Mutational analysis of a nanobody designed against a DUF5619 domain-containing protein

The target is a DUF5619 domain-containing protein from unclassified Chloroflexota.

Target sequence: MKTLRLCLGEDIQFHEAQNIANAEAAKYLTDPMVLSWLNRKTGRHSPDVDCCREEGKEAWEIYAESRGGTLRVEMASQYVFIFREGLGNQTI

Starting nanobody, numbered sequentially like the target: QVQLVESGGGSAQPGGSLRLSCAVSGSISNIFAMGWFRQAPGKQRELVARIISGNDSINYADSVKGRFTISRDNGWNTVYLQSNSLKPEDSAVYYCNVLLLGSDGILLEAYWGQGTQVTVSS

Predicted complex (target, then binder):
Amino acid sequence: MKTLRLCLGEDIQFHEAQNIANAEAAKYLTDPMVLSWLNRKTGRHSPDVDCCREEGKEAWEIYAESRGGTLRVEMASQYVFIFREGLGNQTI
Amino acid sequence: QVQLVESGGGSAQPGGSLRLSCAVSGSISNIFAMGWFRQAPGKQRELVARIISGNDSINYADSVKGRFTISRDNGWNTVYLQSNSLKPEDSAVYYCNVLLLGSDGILLEAYWGQGTQVTVSS
Repeated sequence: MKTLRLCLGEDIQFHEAQNIANAEAAKYLTDPMVLSWLNRKTGRHSPDVDCCREEGKEAWEIYAESRGGTLRVEMASQYVFIFREGLGNQTI
Repeated sequence: QVQLVESGGGSAQPGGSLRLSCAVSGSISNIFAMGWFRQAPGKQRELVARIISGNDSINYADSVKGRFTISRDNGWNTVYLQSNSLKPEDSAVYYCNVLLLGSDGILLEAYWGQGTQVTVSS
């Protein structure tokens, strides 16, 4: 999985982080589709699942990998977003 | 709902220019990005140029930097691709693309034009 690591200012709000992540993903993906995320400041994640952990991976990471996640955007100590190429973007 | 109409494709000689236009119509409220992609026979669709609406940042494919320029009107109703110094390798079907931000503020929805052929003679 490709990882982009961004150094942003502190205390970025979630909606701003989402927009920044989408913008970064749009540099590499045609139709960026967010699969999962972690808010490191609160410990909250999406999807809200805690089962099926593997060595060195959390449930939200395993979820994204199982659904074709290819791009990880990390915002230092604040957020992580995992994307895939969108389903409606298949070539003919 | 959302409709994309491309124009400006055609034939050119090496070193020539073409200006592609894409008119966007329908219920357009949350444009996240607009851009151009291309696909040559036997190849995957690739980015040519894309503008992100929030900060007007622009991404170009390395193969077109310095030759192609993407632009838009103030209302985001039209996106343009000025294609200069054309090469035979630029021959492809060019597609207009729009990303809309969904009402949840999270998911992006992609819309595509039908494509316009650009042919640069060898």

All structures and binding effects described here are computed, not measured, and may be mistaken.

(1) Carrying I106F/L108I/A110L, the binder is predicted to be impaired relative to the starting design, which remains the working design. In the unmutated CDR3, Ile106 rests against target Gln18, Leu108 against Asn22 and Pro32, and Ala110 against Asp31. The variant cannot be placed reliably on the target. Reshaping these neighbouring contacts together may spoil the fit, but no single mutation can be blamed.

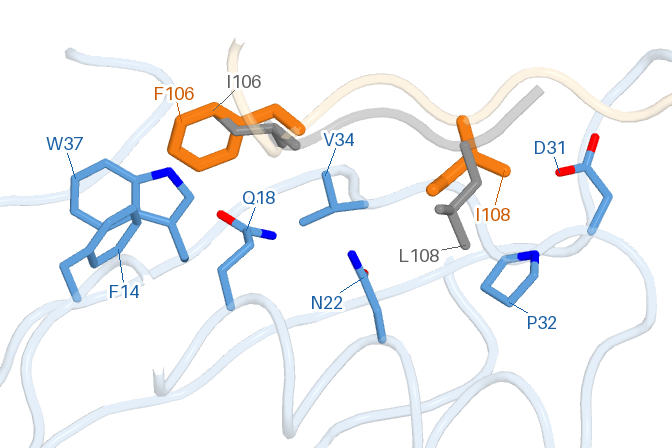
L108I and I106F near target Gln18, Asn22 and Pro32, with the variant overlaid on the earlier pose, old side chains in gray, new ones in orange and target residues in blue. Each close-up shows one of several predicted models, with close polar atoms joined by dashes; the text follows the consensus of the predictions, so the two can differ.

(2) For N59D/L101F, the predicted effect on binding is unfavorable. Asn59 in CDR2 lies against target Lys27, while Leu101 in CDR3 only grazes Asn19 and Asn22. An aspartate might be expected to suit the lysine, yet no dependable binding mode emerges. Either the new charge or the bulky ring beside the polar asparagines could be responsible.

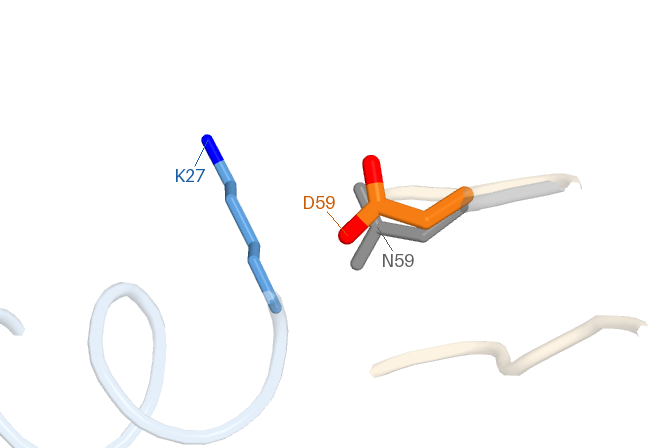
N59D beside target Lys27, with the variant overlaid on the earlier pose.

(3) The modelled interaction of the L101E/L108W variant loses strength against the working design. Both mutations fall in CDR3: one puts a charge near target Asn19 and Asn22, and the other puts a large indole where Leu108 meets Asn22 and Pro32. The variant's position is uncertain, so crowding by the tryptophan and a poorly accommodated glutamate both remain possible explanations.

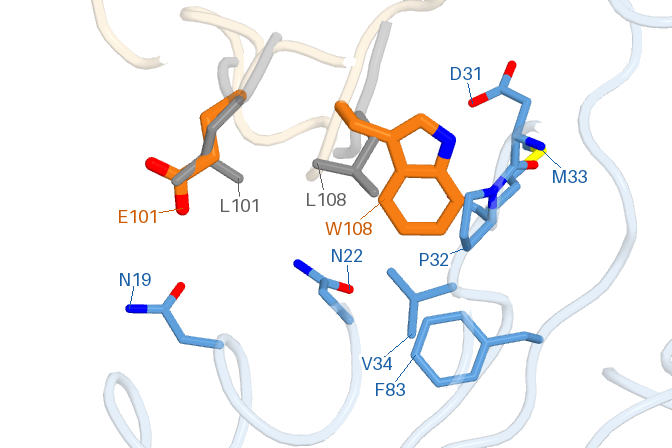
L108W and L101E near target Asn19, Asn22 and Pro32, with the variant overlaid on the earlier pose.

(4) Of the working design and the R50K/I52V/L107F variant, the better predicted binder is the working design. Arg50 in CDR2 hydrogen-bonds to the backbone of target Ala26, Leu29 and Thr30, where a helix gives way to a loop. Ile52 brushes Ala23 and Ala26, and Leu107 in CDR3 brushes Val34. Lysine keeps the charge but lacks arginine's broad, planar array of donors, which may explain why no clear pose is found, although the other mutations could contribute.

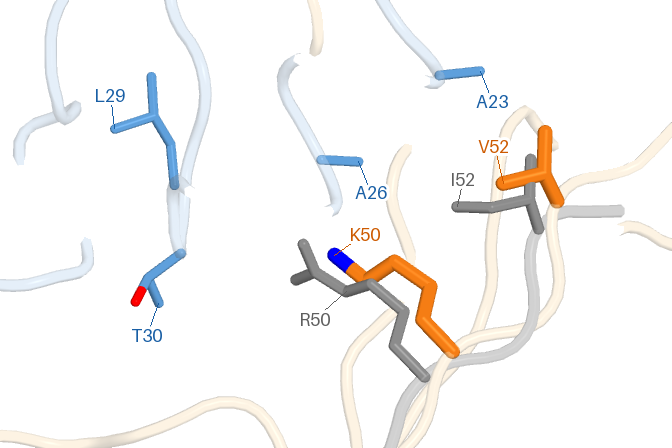
R50K and I52V near target Ala23, Ala26, Leu29 and Thr30.

(5) With S57D/L107S, the binder is predicted to improve, and the variant becomes the working design. Ser57 in CDR2 had no stable contact, whereas Asp57 comes just within reach of target Lys27, perhaps aided by their opposite charges. Ser107 gives up the leucine's marginal contact with Val34. In the framework, binder Gln39 now meets target Ile92, and Trp112 hydrogen-bonds to Asp31. The gain may therefore reflect a small resettling of the whole binder, and it cannot be assigned to either mutation.

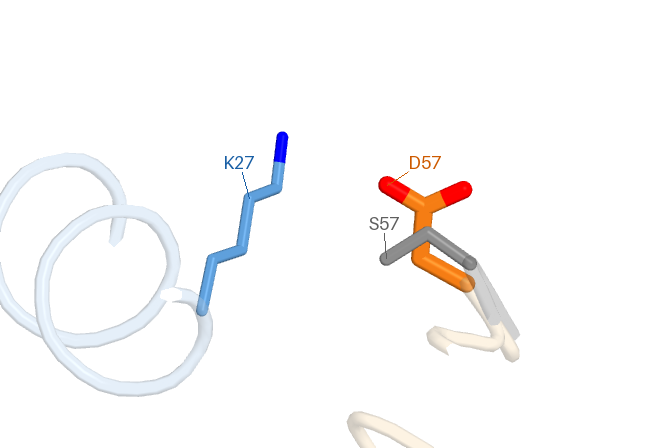
S57D beside target Lys27.

(6) I106T is evaluated next, and the prediction is strongly unfavorable. In the working design, Ile106 leans on target Gln18 and hydrogen-bonds through its backbone to Asn22. Threonine could in principle keep the backbone bond, yet the variant finds no reliable placement. Since the mutation is made alone, the side chain evidently matters, probably because threonine is too short and polar to hold this part of CDR3 against the target.

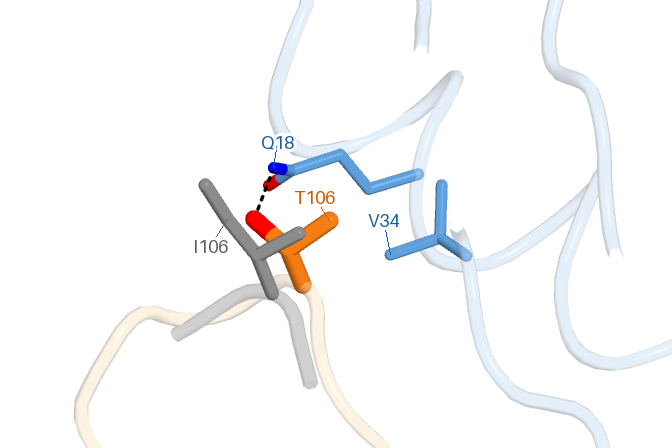
I106T near target Gln18 and Val34.

(7) The interaction of the R50W variant is computed to lose much of the working design's strength. Tryptophan is bulky, uncharged and has a single side-chain donor, so it is unlikely to reproduce the bonds from Arg50 to the backbone of target Ala26, Leu29 and Thr30. No credible pose remains. Together with design 4, this suggests that the site calls for arginine's particular geometry.

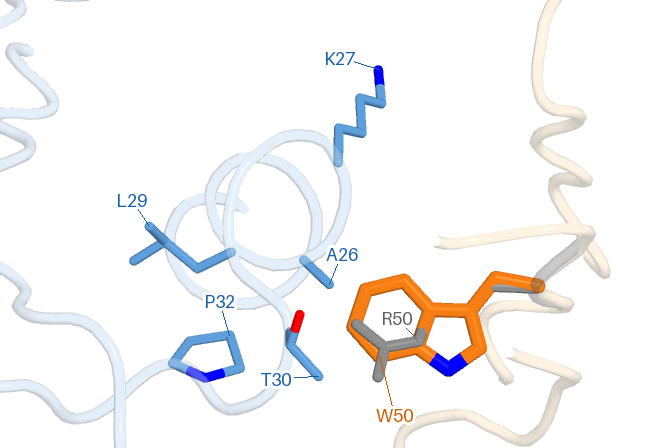
R50W near target Ala26, Leu29 and Thr30, with the variant overlaid on the earlier pose.

(8) Between the working design and the A110I variant, the better predicted binder is the variant, by a large margin, and it is carried forward. Ala110 in CDR3 reached only target Asp31, while Ile110 also lies against Thr30 and Gly88. Binder Trp112 exchanges its hydrogen bond to Asp31 for one to the Gly88 backbone, and Gln39 leaves Ile92. The larger, branched side chain appears to fill space that alanine left open, linking the target's Thr30 loop to the region around Gly88.

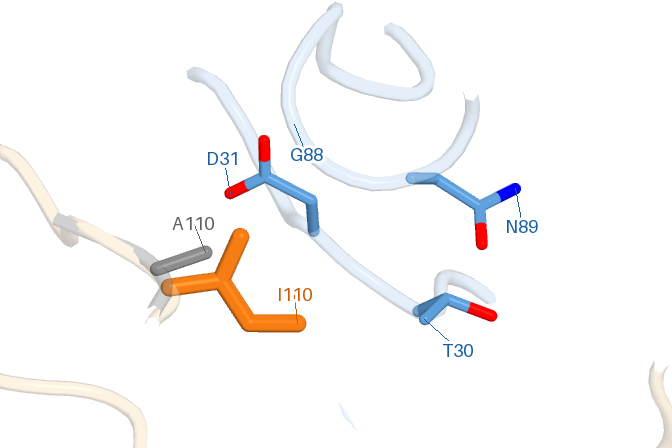
A110I among target Thr30, Asp31, Gly88 and Asn89.

(9) Carrying F32W, the binder is predicted to be severely impaired relative to the working design. Phe32 in CDR1 sits against Asn22 and Ala23 on the target helix, and with tryptophan the complex is no longer modelled with confidence. Aromatic character alone is thus insufficient. The site probably fits a phenyl ring closely and has little room for an indole.

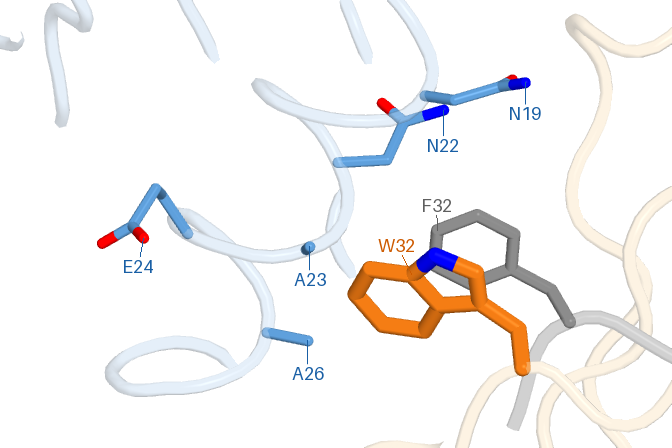
F32W near target Asn19, Asn22, Ala23 and Ala26.

(10) For I52Y/G105S, the computed effect on binding is strongly unfavorable. Ile52 lightly touches target Ala23 and Ala26, and Gly105 in CDR3 lightly touches Gln18. Such faint contacts do not by themselves explain why the variant lacks a well-defined pose. Tyrosine may crowd the helix, or the loop may need a backbone conformation that glycine adopts most easily.

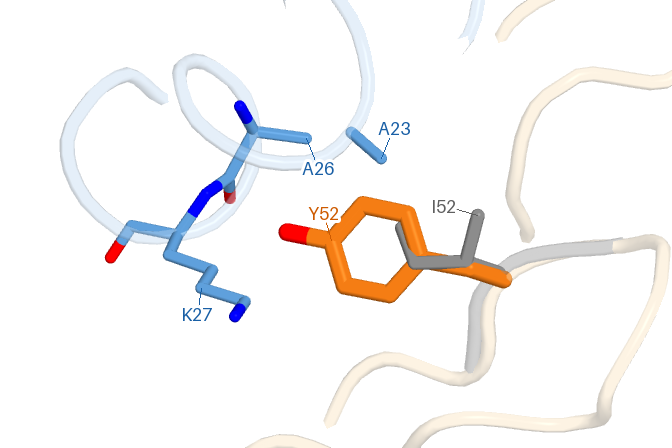
I52Y near target Ala23, Ala26 and Lys27, with the variant overlaid on the earlier pose.

(11) The predicted interaction of the I106F/S107G/I110A variant is far weaker than that of the working design. Ile106, which by now contacts target Val34 as well as Gln18, becomes a rigid aromatic residue, and Ser107, which has no lasting contact, becomes a flexible glycine. I110A reverses the gain of design 8 by removing the side chain that spans Thr30, Asp31 and Gly88. That reversal probably contributes, but with the binding mode unresolved, its share is unknown.

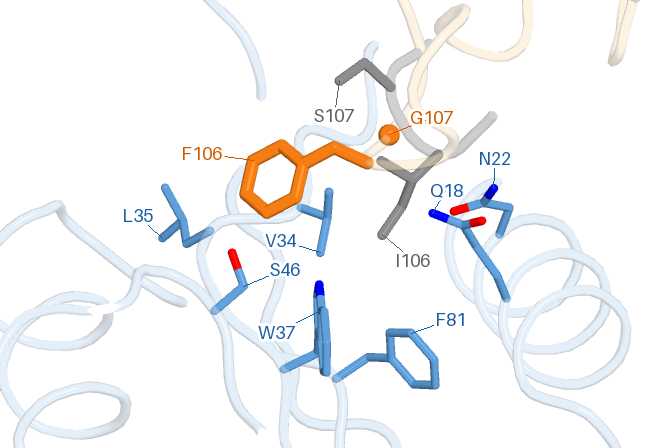
I106F and S107G near target Gln18, Asn22, Val34 and Trp37.

(12) Of the working design and the I52A/G105A/I106V variant, the working design is expected to bind much better. The mutations shorten the side chain facing target Ala23 and Ala26, add a methyl group near Gln18, and trim the residue lying on Gln18 and Val34. No trustworthy pose results. Valine, like threonine in design 6, may be too short at position 106, although the changes at 52 and 105 could matter as much.

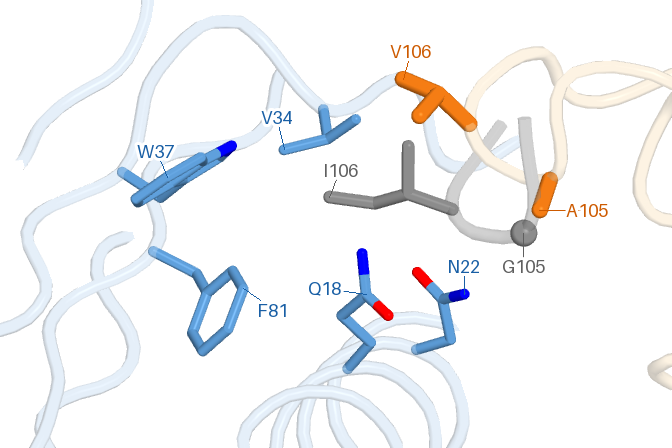
I106V and G105A near target Gln18, Asn22 and Val34, with the variant overlaid on the earlier pose.

(13) With G54I/L100I/D104S, the binder shows improved predicted binding and becomes the new working design. Gly54 in CDR2 made no steady contact, whereas Ile54 lies against target Asn19, and nearby Ile52 now settles firmly onto Ala23 and Ala26. Positions 100 and 104 in CDR3 have no persistent contact before or after. Fuller nonpolar coverage of the helix is the likeliest explanation, though G54I is not tested alone.

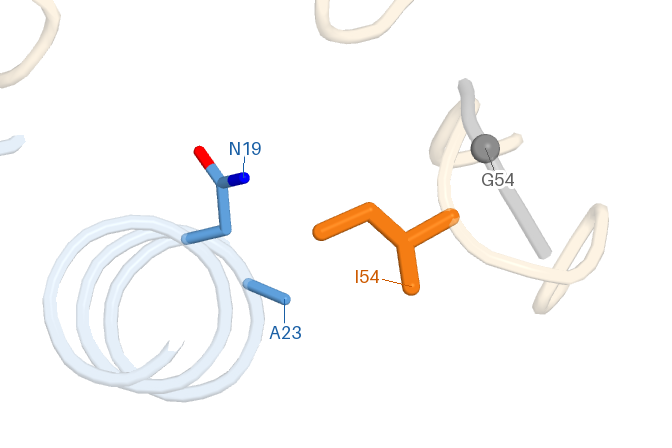
G54I near target Asn19 and Ala23.

(14) S53R/L101S/G102S is predicted to be roughly neutral for binding and is not retained. Ser101 gives up the leucine's faint contact with target Asn19 and Asn22, while positions 53 and 102 stay clear of the target. Binder Ile52 also loses its hold on Ala26, at no evident cost. Leucine thus seems dispensable at position 101, although designs 2 and 3 leave open whether a ring or a charge is tolerated there.

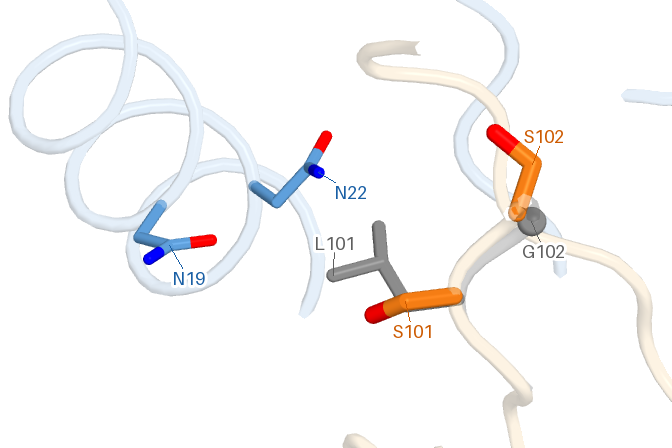
L101S and G102S near target Asn19 and Asn22.

(15) The modelled interaction of the G102S/E109K variant keeps about the strength of the working design, which stays in place. Neither CDR3 position engages the target consistently, before or after mutation. Even the charge reversal at 109 has little effect, presumably because this side chain, unlike its neighbours Leu108 and Ile110, lies outside the contact surface.

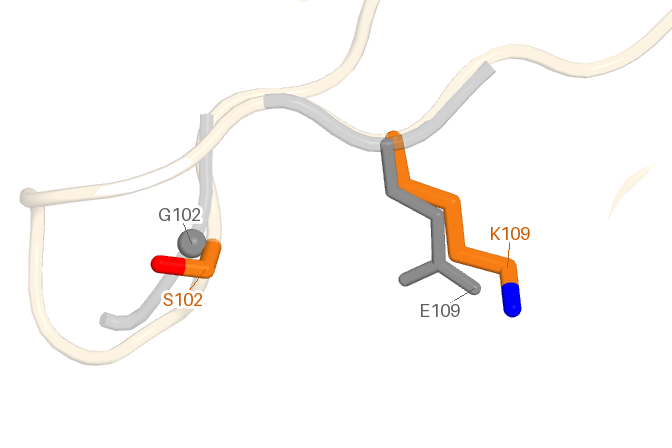
G102S and E109K, with no target residue close enough to be drawn.

(16) Of the working design and the S53R/D56E variant, neither is predicted to be clearly the better binder, so the working design is kept. These CDR2 positions form no stable contact with either the old or the new side chains, which probably explains their tolerance. As in design 14, which shares S53R, binder Ile52 loses contact with target Ala26 without an appreciable penalty.

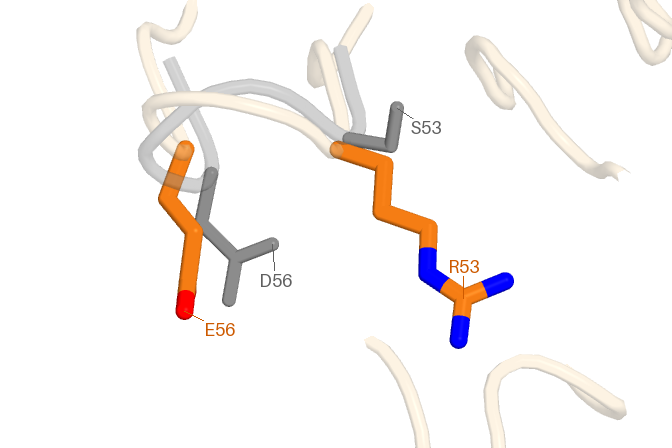
S53R and D56E, with no target residue close enough to be drawn.

(17) Carrying I106M/L108F/I110L, the binder is essentially unchanged in predicted binding, and the mutations are not adopted. In the working design, the only firm contact left at Ile106 is its backbone bond to target Asn22. Met106 instead reaches Phe14, Val34 and Trp37 and pairs its backbone with that of Val34, while Phe108 keeps the leucine's contacts with Asn22 and Pro32. The backbones of binder Ser104 and Gly105 gain bonds to Gln18 and Asn22, respectively, and Ile52 gains contact with Lys27. Leu110, however, retains only Asp31, and Trp112 loses its bond to Gly88. Gains around the methionine plausibly offset the losses around position 110.

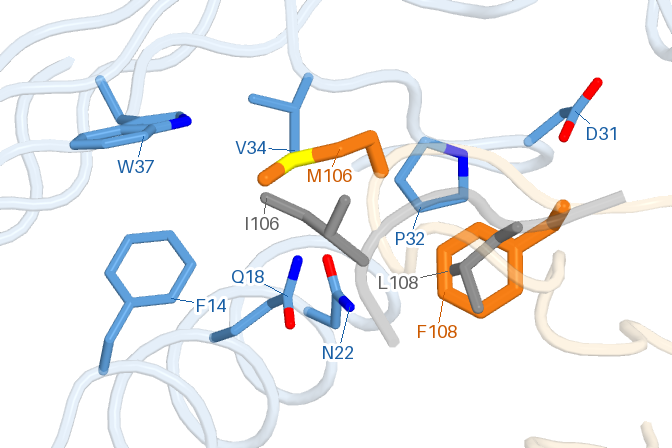
I106M and L108F near target Phe14, Asn22, Pro32, Val34 and Trp37.

The best design overall is design 13, which carries G54I/S57D/L100I/D104S/L107S/A110I. It is predicted to bind far better than the starting nanobody, with moderate confidence in the modelled interface.

Final sequence: QVQLVESGGGSAQPGGSLRLSCAVSGSISNIFAMGWFRQAPGKQRELVARIISINDDINYADSVKGRFTISRDNGWNTVYLQSNSLKPEDSAVYYCNVLILGSSGISLEIYWGQGTQVTVSS

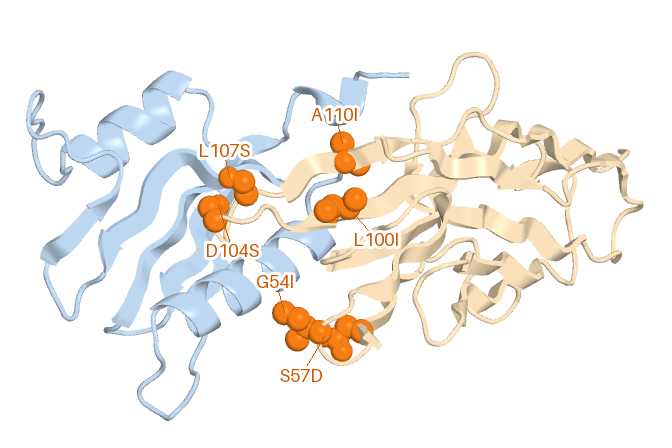
The whole final complex, with the target in pale blue, the binder in pale orange and the side chains that differ from the start as orange spheres.

The predictions favor a binder that covers the target helix from Gln18 to Lys27, the following stretch through Pro32, and the patch from Gly88 to Ile92. On the helix, they favor phenylalanine at binder position 32 against Asn22 and Ala23, with isoleucines at 52 and 54 over Ala23, Ala26 and Asn19. Arginine is preferred at 50, where it bonds to the backbone of Ala26, Leu29 and Thr30. Asp57 near Lys27 has more tentative support, having arrived together with Ser107.

In CDR3, the favored side chains are nonpolar: isoleucine at 106, leucine at 108 over Asn22 and Pro32, and above all isoleucine at 110 against Thr30, Asp31 and Gly88. Met106, Phe108 and Leu110 are acceptable as a set. Binder Leu99 also covers Pro32, and the framework completes the modelled interface through Phe37 on Thr30, Tyr95 on Ile92, Arg45 at Asn89 and Ile92, and Trp112 at Thr30, Gly88 and Ile92, though none of these positions is varied.

The predictions argue most directly against tryptophan at 32 or 50, threonine at 106 and alanine at 110. Replacements of Ile52 or Gly105, and phenylalanine at 106, appear only in unfavorable combinations and warrant caution. Positions 53, 56, 102 and 109 accept the substitutions tried but offer no predicted gain.